# Nanobody substitutions against a Bacillota DNA-binding response regulator

Target sequence: MKTENGRKIKVLVVDDHPVVVQGITSLLVGEQQISVVGIGVNGAECLNLTKNTNPDVILLDINLPDGCGIDLMEKLKEIKPRVKIILMTGQDPRPYVNISMKKMADHFLVKDCHNYEIISALFSVLGKKPPLHMEINNSNNMLTVREKEIMDMVALGLQNKEIARQLRITTRTVDYHVSNILTKLGVRTRLEAVLKWIKTVSA

Starting nanobody, numbered sequentially along the chain: EVQLQASGGGLVQAGGSLRLSCAASRSLSDFISMGWYRQAPGKQRELVASILFNGQTFYPDSVKGRFAISRDNAENTVYLQMNSLKPEDTAVYYCNTRDYDLKSFWGQGTQVTVSS

The predicted pose of the binder on its target:
């Protein structure tokens, strides 16, 4: 008898927005290495399904009808200490970053991100390579001193114009540095860069 | 409005088999997911099998290899084949569906009793 889910990544999807759930579920069922083990629409279902389905990764909306998804993370880790949690937001994640880091979120996604970002995040939080068809040149190159300085200000929420003013350089020069930072971090968006940077430099 | 009619429960000896049926009042193509749950006395309701719109199935370890979920789109019916039944499988079994608006629908329970 073959083991139907023995080597697949078990993913629980928790979101109360039908279009998001439809899109994510359709994307995930197309991946041979992924099994969608459940769909929940609130925090209560998230907790129950985590216990019942023993997922490897939870895609968890921050805004749920019965509360904030960030507040669930401690309970989820009590149920399954090794579970990986990817928080999803339709908004700017910067207000949530410090809280989610203390609650040990493994990754953040914006709901309107590219499909490859979702798949890449799922494999990344488990320390696995994404499938070959989703392979991206994900180089974690060493940032220069200036790039680290700029990235710290980006993570604080400063806009490029403000960064340029503080560093006494042009906004176009800051734009160039941010573009290089995105390439070196192997990410495609400023948001992804902030999330990756905060995990790298925070204790 | 979705109505789910579950049937097929009963008394069976350990090692036996039962097949549960859940007839839906609408096309199964209206649902993103369908499944079977069970609740034993004094315990929480737990998932025992699910099937997604594309036919992908999931089973928790407690029933994997013994239970099989399937569907018949022509009859708008979801099935649970339960083999190698154990006394710990004794519970009220409920079918559940979730539509693409994420509304959840539950059938009335059907009792399964497995005698030792």
């Amino acid at each position: 008898m073959k083991t139907e889910n023995g080597r697949k990544i078990k993913v629980l999807v928790v979101d109360d927005h039908p279009v998001v759930v439809q899109g994510i579920t359709s994307l995930l069922v197309g991946e041979q290495q992924i099994s969608v083990v459940g769909i929940g629409v609130n925090g209560a279902e998230c907790l129950n399904l985590t216990k019942n389905t023993n997922p490897d990764v939870i895609l968890l909306d921050i805004n749920l009808p019965d509360g904030c998804g960030i507040d669930l993370m401690e309970k989820l880790k009590e149920i399954k200490p090794r579970v990986k949690i990817i928080l999803m937001t339709g908004q700017d994640p910067r207000p949530y970053v410090n809280i989610s880091m203390k609650k040990m979120a493994d990754h953040f996604l914006v709901k309107d991100c590219h499909n490859y970002e979702i798949i890449s995040a799922l494999f990344s939080v488990l320390g696995k390579k994404p499938p070959l068809h989703m392979e991206i040149n994900n180089s974690n190159n060493m940032l220069t001193v200036r790039e680290k300085e700029i990235m710290d200000m980006v993570a604080l929420g400063l806009q490029n114009k403000e960064i340029a003013r503080q560093l006494r350089i042009t906004t176009r020069t800051v734009d160039y540095h941010v573009s290089n930072i995105l390439t070196k971090l192997g990410v495609r968006t400023r948001l992804e860069a902030v999330l990756k940077w905060i995990k790298t430099v925070s204790a | 409005e979705v109505q789910l009619q579950a049937s097929g429960g009963g008394l069976v000896q350990a090692g036996g088999s039962l097949r549960l049926s859940c007839a839906a009042s609408r096309s199964l193509s209206d649902f993103i997911s369908m499944g079977w749950y069970r609740q034993a006395p004094g315990k929480q309701r737990e998932l025992v099998a699910s099937i997604l719109f594309n036919g992908q199935t999931f089973y928790p370890d407690s029933v994997k290899g013994r239970f099989a979920i399937s569907r018949d789109n022509a009859e708008n019916t979801v099935y649970l084949q339960m083999n190698s039944l154990k006394p710990e499988d004794t519970a009220v079994y409920y079918c559940n569906t979730r539509d693409y608006d994420l509304k959840s629908f539950w059938g009335q329970g059907t009792q399964v009793t497995v005698s030792s």

All structures and binding effects here are computed by a model, not measured.

## Mutant 1: leucine in place of Phe58, glycine in place of Leu102

The nanobody's Phe58, in CDR2, rests against target Val37 and Thr53. Leu102, in CDR3, lies on a patch formed by target Asp16, Pro18, Val21 and Val41.

This mutant is predicted to bind far worse than the starting design, which remains the incumbent. The model cannot place it reliably on the target. Trading a ring for a smaller group and removing another side chain entirely probably costs too much hydrophobic contact, though either substitution could be responsible.

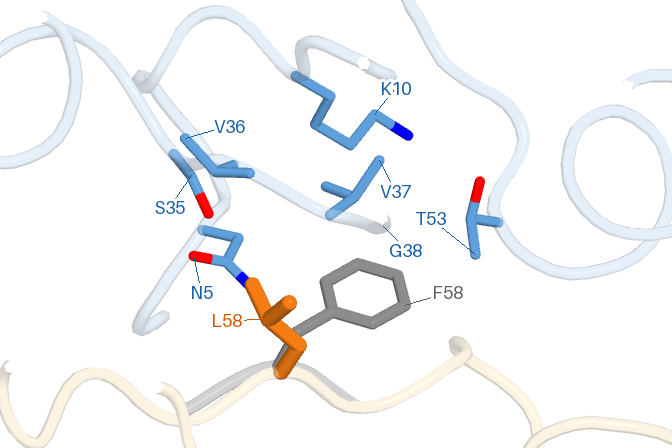
Leucine in place of Phe58, overlaid on the earlier pose near target Val37 and Thr53, with the old side chain gray, the new one orange and target residues blue. Each close-up shows one of several predicted models, with close polar atoms joined by dashes; the text goes by what most predictions agree on, which may be fewer bonds.

## Mutant 2: tryptophan in place of Asn54, methionine in place of Tyr59

Both positions are in CDR2. Asn54 sits against target Val29, while Tyr59 has no consistent contact with the target.

The pair comes out far behind in the prediction, and no dependable binding pose emerges. Tryptophan may be too bulky for the space beside Val29, but losing Tyr59 could also disturb the nanobody's own structure.

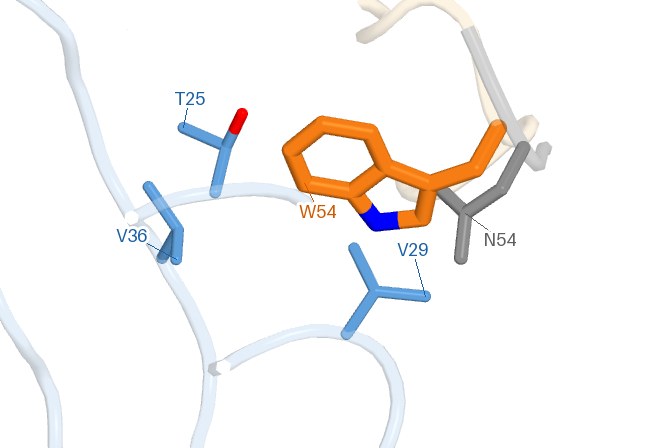
Tryptophan in place of Asn54, with target Thr25, Val29 and Val36.

## Mutant 3: valine in place of Leu52

Leu52 of CDR2 makes a hydrophobic contact with Val36, on a strand of the target.

By the model, the mutant is much less likely to bind, and its position on the target is uncertain. This lone substitution preserves hydrophobic character, so shape is the likely problem. Valine is a carbon shorter and branches next to the backbone, which may leave it unable to fill the space against Val36.

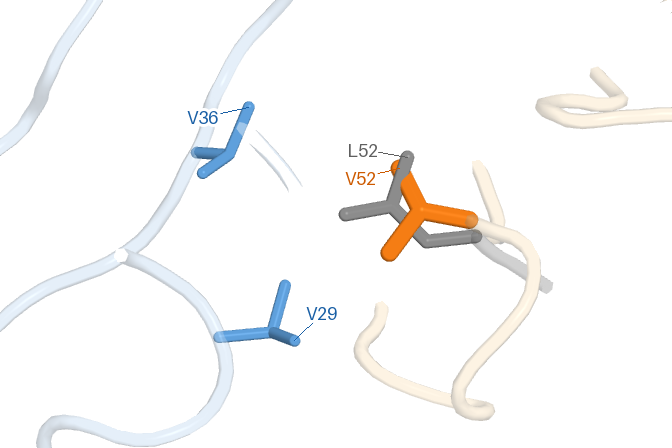
Valine in place of Leu52, overlaid on the earlier pose beside target Val29 and Val36.

## Mutant 4: lysine in place of Arg98, threonine in place of Leu102

In CDR3, Arg98 leans on target Val41 and forms a salt bridge with target Glu45. Leu102 covers the neighboring patch around Pro18 and Val21.

The result is far inferior by the score, with no trustworthy pose. Lysine keeps the charge but lacks arginine's broad, flat hydrogen-bonding head, and threonine is smaller and more polar than leucine. Either difference could loosen the loop's hold around Val41.

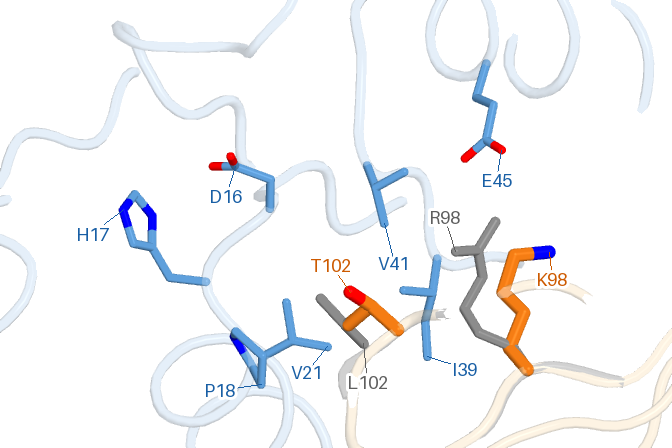
Lysine in place of Arg98 and threonine in place of Leu102, overlaid on the earlier pose near target Pro18, Val21, Val41 and Glu45.

## Mutant 5: alanine in place of Ser50, phenylalanine in place of Leu102

Ser50 of CDR2 only grazes target Val37, whereas Leu102 is well seated on the target's Pro18 patch.

Predicted binding falls steeply, and the model again settles on no convincing arrangement. Smaller, more polar and now larger residues at 102 have all accompanied large losses, suggesting a site that fits leucine closely. Each came with a second substitution, however, so this remains an inference.

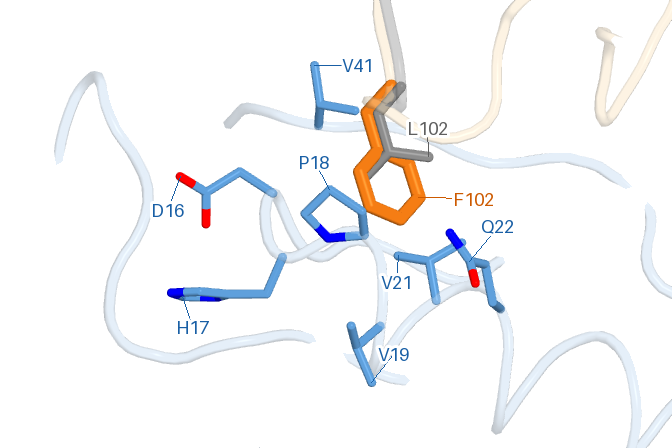
Phenylalanine in place of Leu102, overlaid on the earlier pose among target Asp16, Pro18, Val21 and Val41.

## Mutant 6: serine in place of Asp30, glutamate in place of Asp101

Asp30, in CDR1, makes no lasting contact with the target. Asp101, in CDR3, brushes target Pro18.

This mutant comes out ahead in the prediction and becomes the incumbent, so both substitutions carry forward. Ser30 stays clear of the target, while Glu101 lightly touches both Pro18 and Gln22. Glutamate's extra methylene may help it reach that helix, but such faint contacts do little to explain the gain, and Ser30 may contribute.

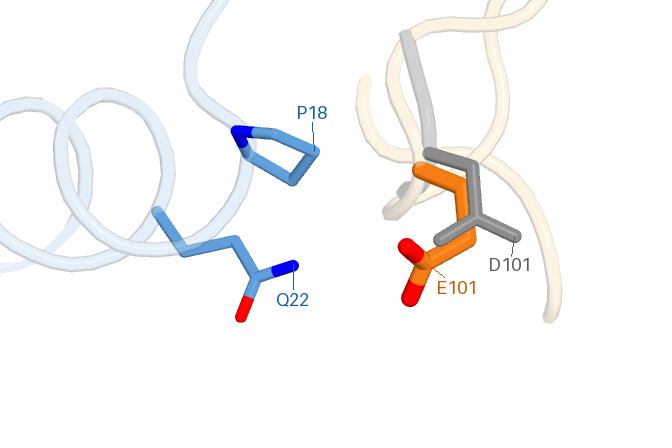
Glutamate in place of Asp101, next to target Pro18 and Gln22.

## Mutant 7: tyrosine in place of Phe53, phenylalanine in place of Tyr100

Phe53 of CDR2 lies against target Val29. Tyr100 of CDR3 rests on target Gln22 and also makes a backbone hydrogen bond to it.

The model predicts better binding, and this mutant takes over as the incumbent with both substitutions. Tyr53 skims target Thr25, Ser26 and Val29, and Phe100 keeps both interactions with Gln22. The hydroxyl at 100 thus appears dispensable, while one at 53 may suit the polar threonine and serine. Which matters more is unresolved.

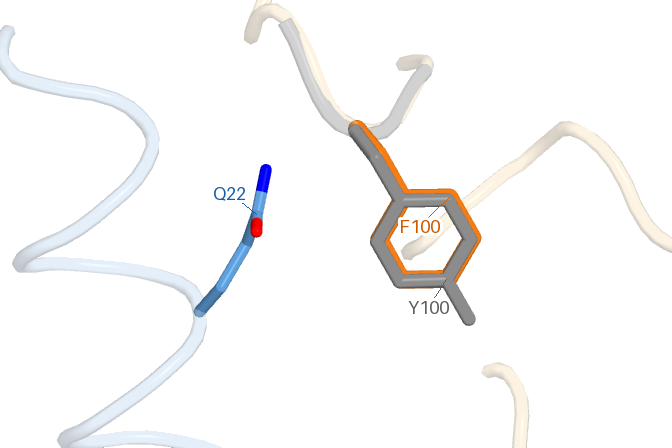
Phenylalanine in place of Tyr100, beside target Gln22.

## Mutant 8: tyrosine in place of Phe100, aspartate in place of Glu101

These substitutions restore two starting CDR3 residues. In the incumbent, Phe100 engages target Gln22, and Glu101 now sits against target Pro18.

The mutant is inferior by the score, so Phe100 and Glu101 stay. Tyr100 makes the same contacts as phenylalanine, but Asp101 only just reaches Pro18. That fits a benefit from glutamate's length, without excluding a cost from the restored hydroxyl.

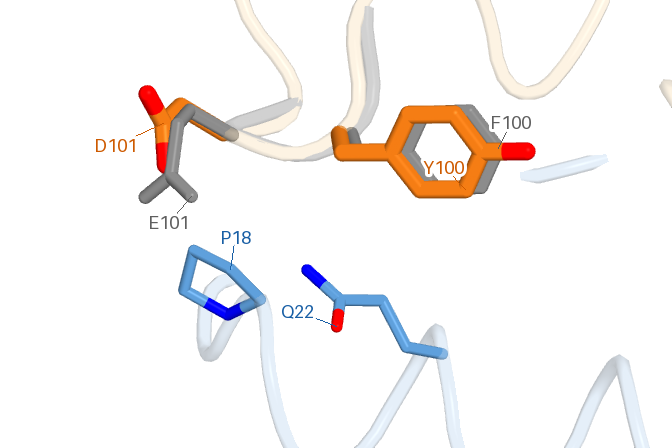
Tyrosine in place of Phe100 and aspartate in place of Glu101, with target Pro18 and Gln22.

## Mutant 9: valine in place of Leu52

This substitution now goes into the updated incumbent, where Leu52 still presses against target Val36.

It is predicted to bind much worse. This time there is a pose to inspect, and Val52 makes only glancing contact with target Thr25, Val29 and Val36. The loss of firm contact supports the idea that this position needs leucine's reach.

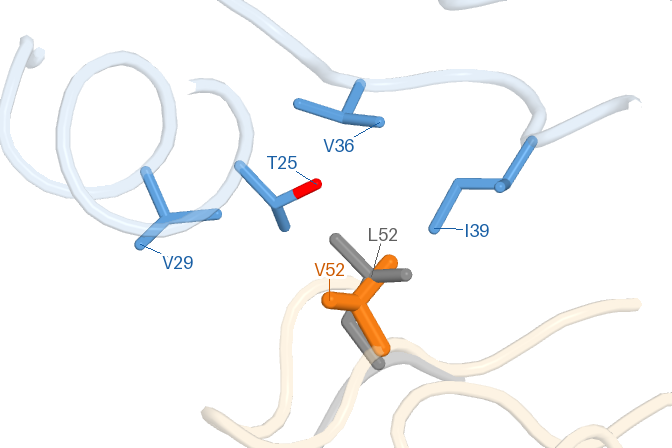
Valine in place of Leu52, among target Thr25, Val29, Val36 and Ile39.

## Mutant 10: leucine in place of Ile32, phenylalanine in place of Asn54

Ile32 of CDR1 spans target Thr25 and Ile39, and Asn54 of CDR2 meets target Val29.

The prediction puts this mutant far behind the incumbent. Leu32 keeps Ile39 but loses Thr25. Phe54 lies against Ser26 and Val29, and the nanobody's Gln56 also picks up Val29, so added contacts do not guarantee a better fit. Isoleucine's branching may matter, or a ring at 54 may be awkward, as tryptophan may have been.

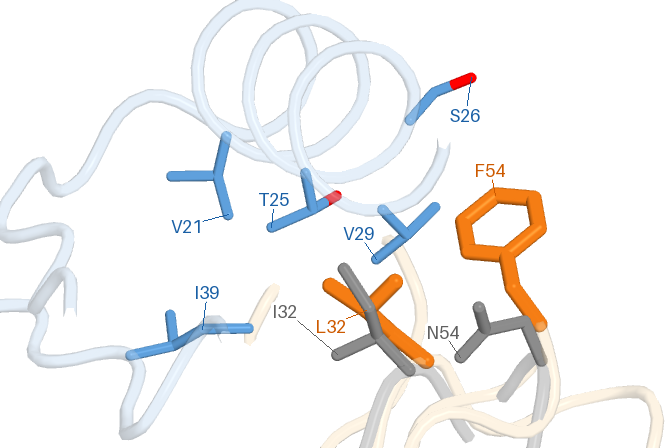
Leucine in place of Ile32 and phenylalanine in place of Asn54, with target Thr25, Ser26, Val29 and Ile39.

## Mutant 11: threonine in place of Gln56

In the incumbent, Gln56 of CDR2 hydrogen-bonds to the backbone of target Val36.

This single substitution makes binding far less likely, by the model. Thr56 has no persistent contact with the target. Although threonine can form hydrogen bonds, it is probably too short to reach the strand.

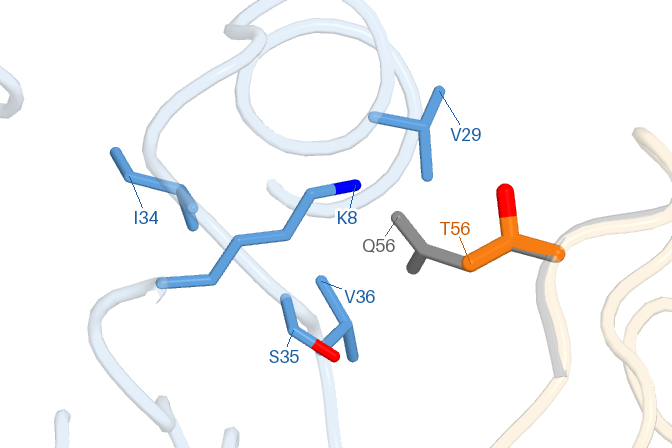
Threonine in place of Gln56, near target Ile34, Ser35 and Val36.

## Mutant 12: isoleucine in place of Tyr53, tyrosine in place of Phe100

The nanobody's Tyr53 lightly contacts target Thr25, Ser26 and Val29, while Phe100 sits on target Gln22.

By the score, the combination is greatly inferior, and it yields no reliable pose. Earlier designs docked with Tyr100, so suspicion falls on Ile53. A flat ring may suit the helix surface better than a branched chain, though this mutant does not isolate that effect.

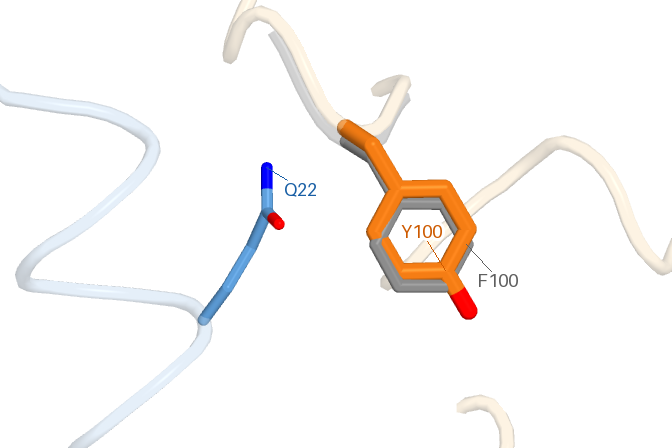
Tyrosine in place of Phe100, alongside target Gln22.

## Mutant 13: threonine in place of Asp99

Asp99 lies in CDR3 between Arg98 and Phe100, with no regular target contact of its own.

The mutant is predicted to bind better and becomes the new incumbent. Thr99 also stays off the target, so contacts do not explain the improvement. Removing a negative charge or changing the loop's preferred shape might help its neighbors engage.

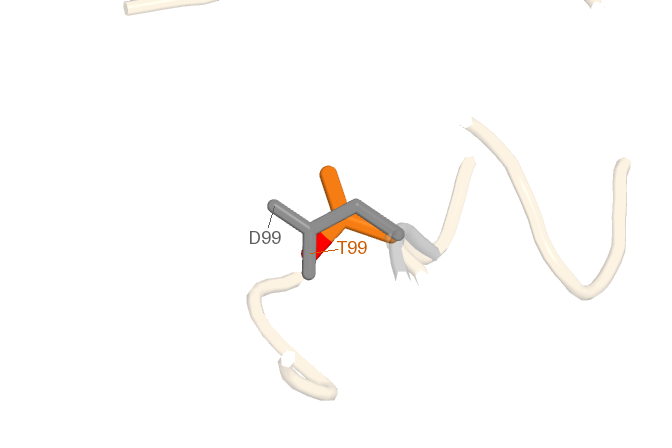
Threonine in place of Asp99, with no target residue close enough to draw.

## Mutant 14: glutamate in place of Gln56

The nanobody's Gln56 now hydrogen-bonds to target Ser35 as well as to the backbone of Val36.

The two designs come out about level in the prediction, and the incumbent keeps glutamine. Glu56 lies against Ser35, retains that hydrogen bond and adds a salt bridge to target Lys8, but loses the bond to Val36. These changes may roughly cancel. Considering threonine's result too, a long polar side chain seems to matter more than charge.

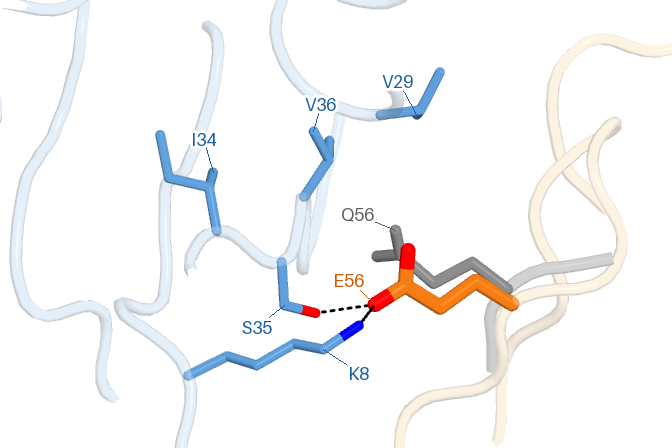
Glutamate in place of Gln56, with target Lys8, Ser35 and Val36.

## Mutant 15: valine in place of Leu52, phenylalanine in place of Tyr53

In CDR2, Leu52 is seated on target Val36, and Tyr53 brushes the helix at target Thr25, Ser26 and Val29.

The mutant finishes far behind in the prediction. Val52 merely grazes Val29 and Val36, while Phe53 settles against Thr25 and Ser26. The nanobody's Ile32 gains target Gln22, and its Gln56 loses the bond to Ser35 while gaining one to the Ile34 backbone. Valine is the likely cause, since it produced large losses alone.

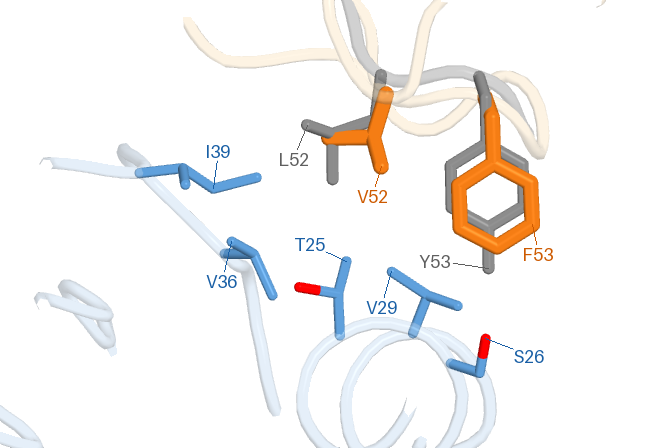
Valine in place of Leu52 and phenylalanine in place of Tyr53, with target Thr25, Ser26, Val29 and Val36.

## The best design and what the target wants

Mutant 13 is the best overall, carrying Ser30, Tyr53, Thr99, Phe100 and Glu101. It is far superior to the start by the score, and its interface is confidently predicted.

Its sequence: EVQLQASGGGLVQAGGSLRLSCAASRSLSSFISMGWYRQAPGKQRELVASILYNGQTFYPDSVKGRFAISRDNAENTVYLQMNSLKPEDTAVYYCNTRTFELKSFWGQGTQVTVSS

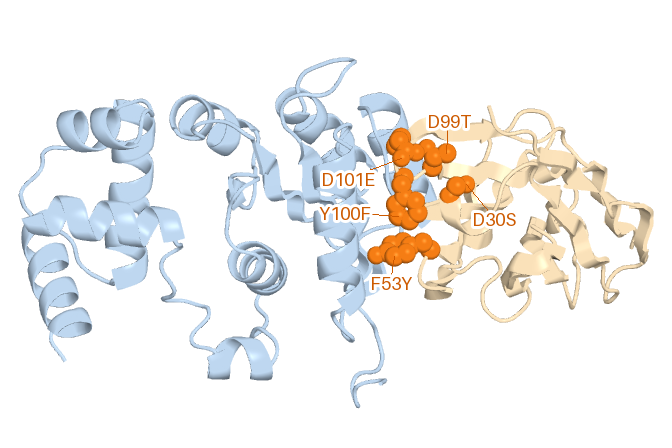
The whole final complex, with the target pale blue, the nanobody pale orange and side chains that differ from the start as orange spheres.

The predictions favor keeping the original interface and adjusting its edges. The clearest preferences are leucine at nanobody position 52, against target Val36, and a long polar residue at 56, either glutamine or glutamate, reaching the strand around target Ser35.

With less certainty, because they were changed only in pairs, the predictions favor Ile32 on target Thr25 and Ile39, a compact Asn54 on Val29, and Phe58 on Val37 and Thr53. The same goes for Arg98 pairing with target Glu45 and Leu102 filling the patch of Asp16, Pro18, Val21 and Val41. Framework Leu47 makes a backbone hydrogen bond to target Asn52 but was never varied.

Around these anchors, the model prefers threonine to aspartate at 99. It also favors the combination of Ser30, Tyr53, Phe100 on target Gln22 and Glu101 near target Pro18. It argues against shortening 52 or 56 and, more tentatively, against large rings at 54, losing the ring at 53 or 58, and resizing Leu102.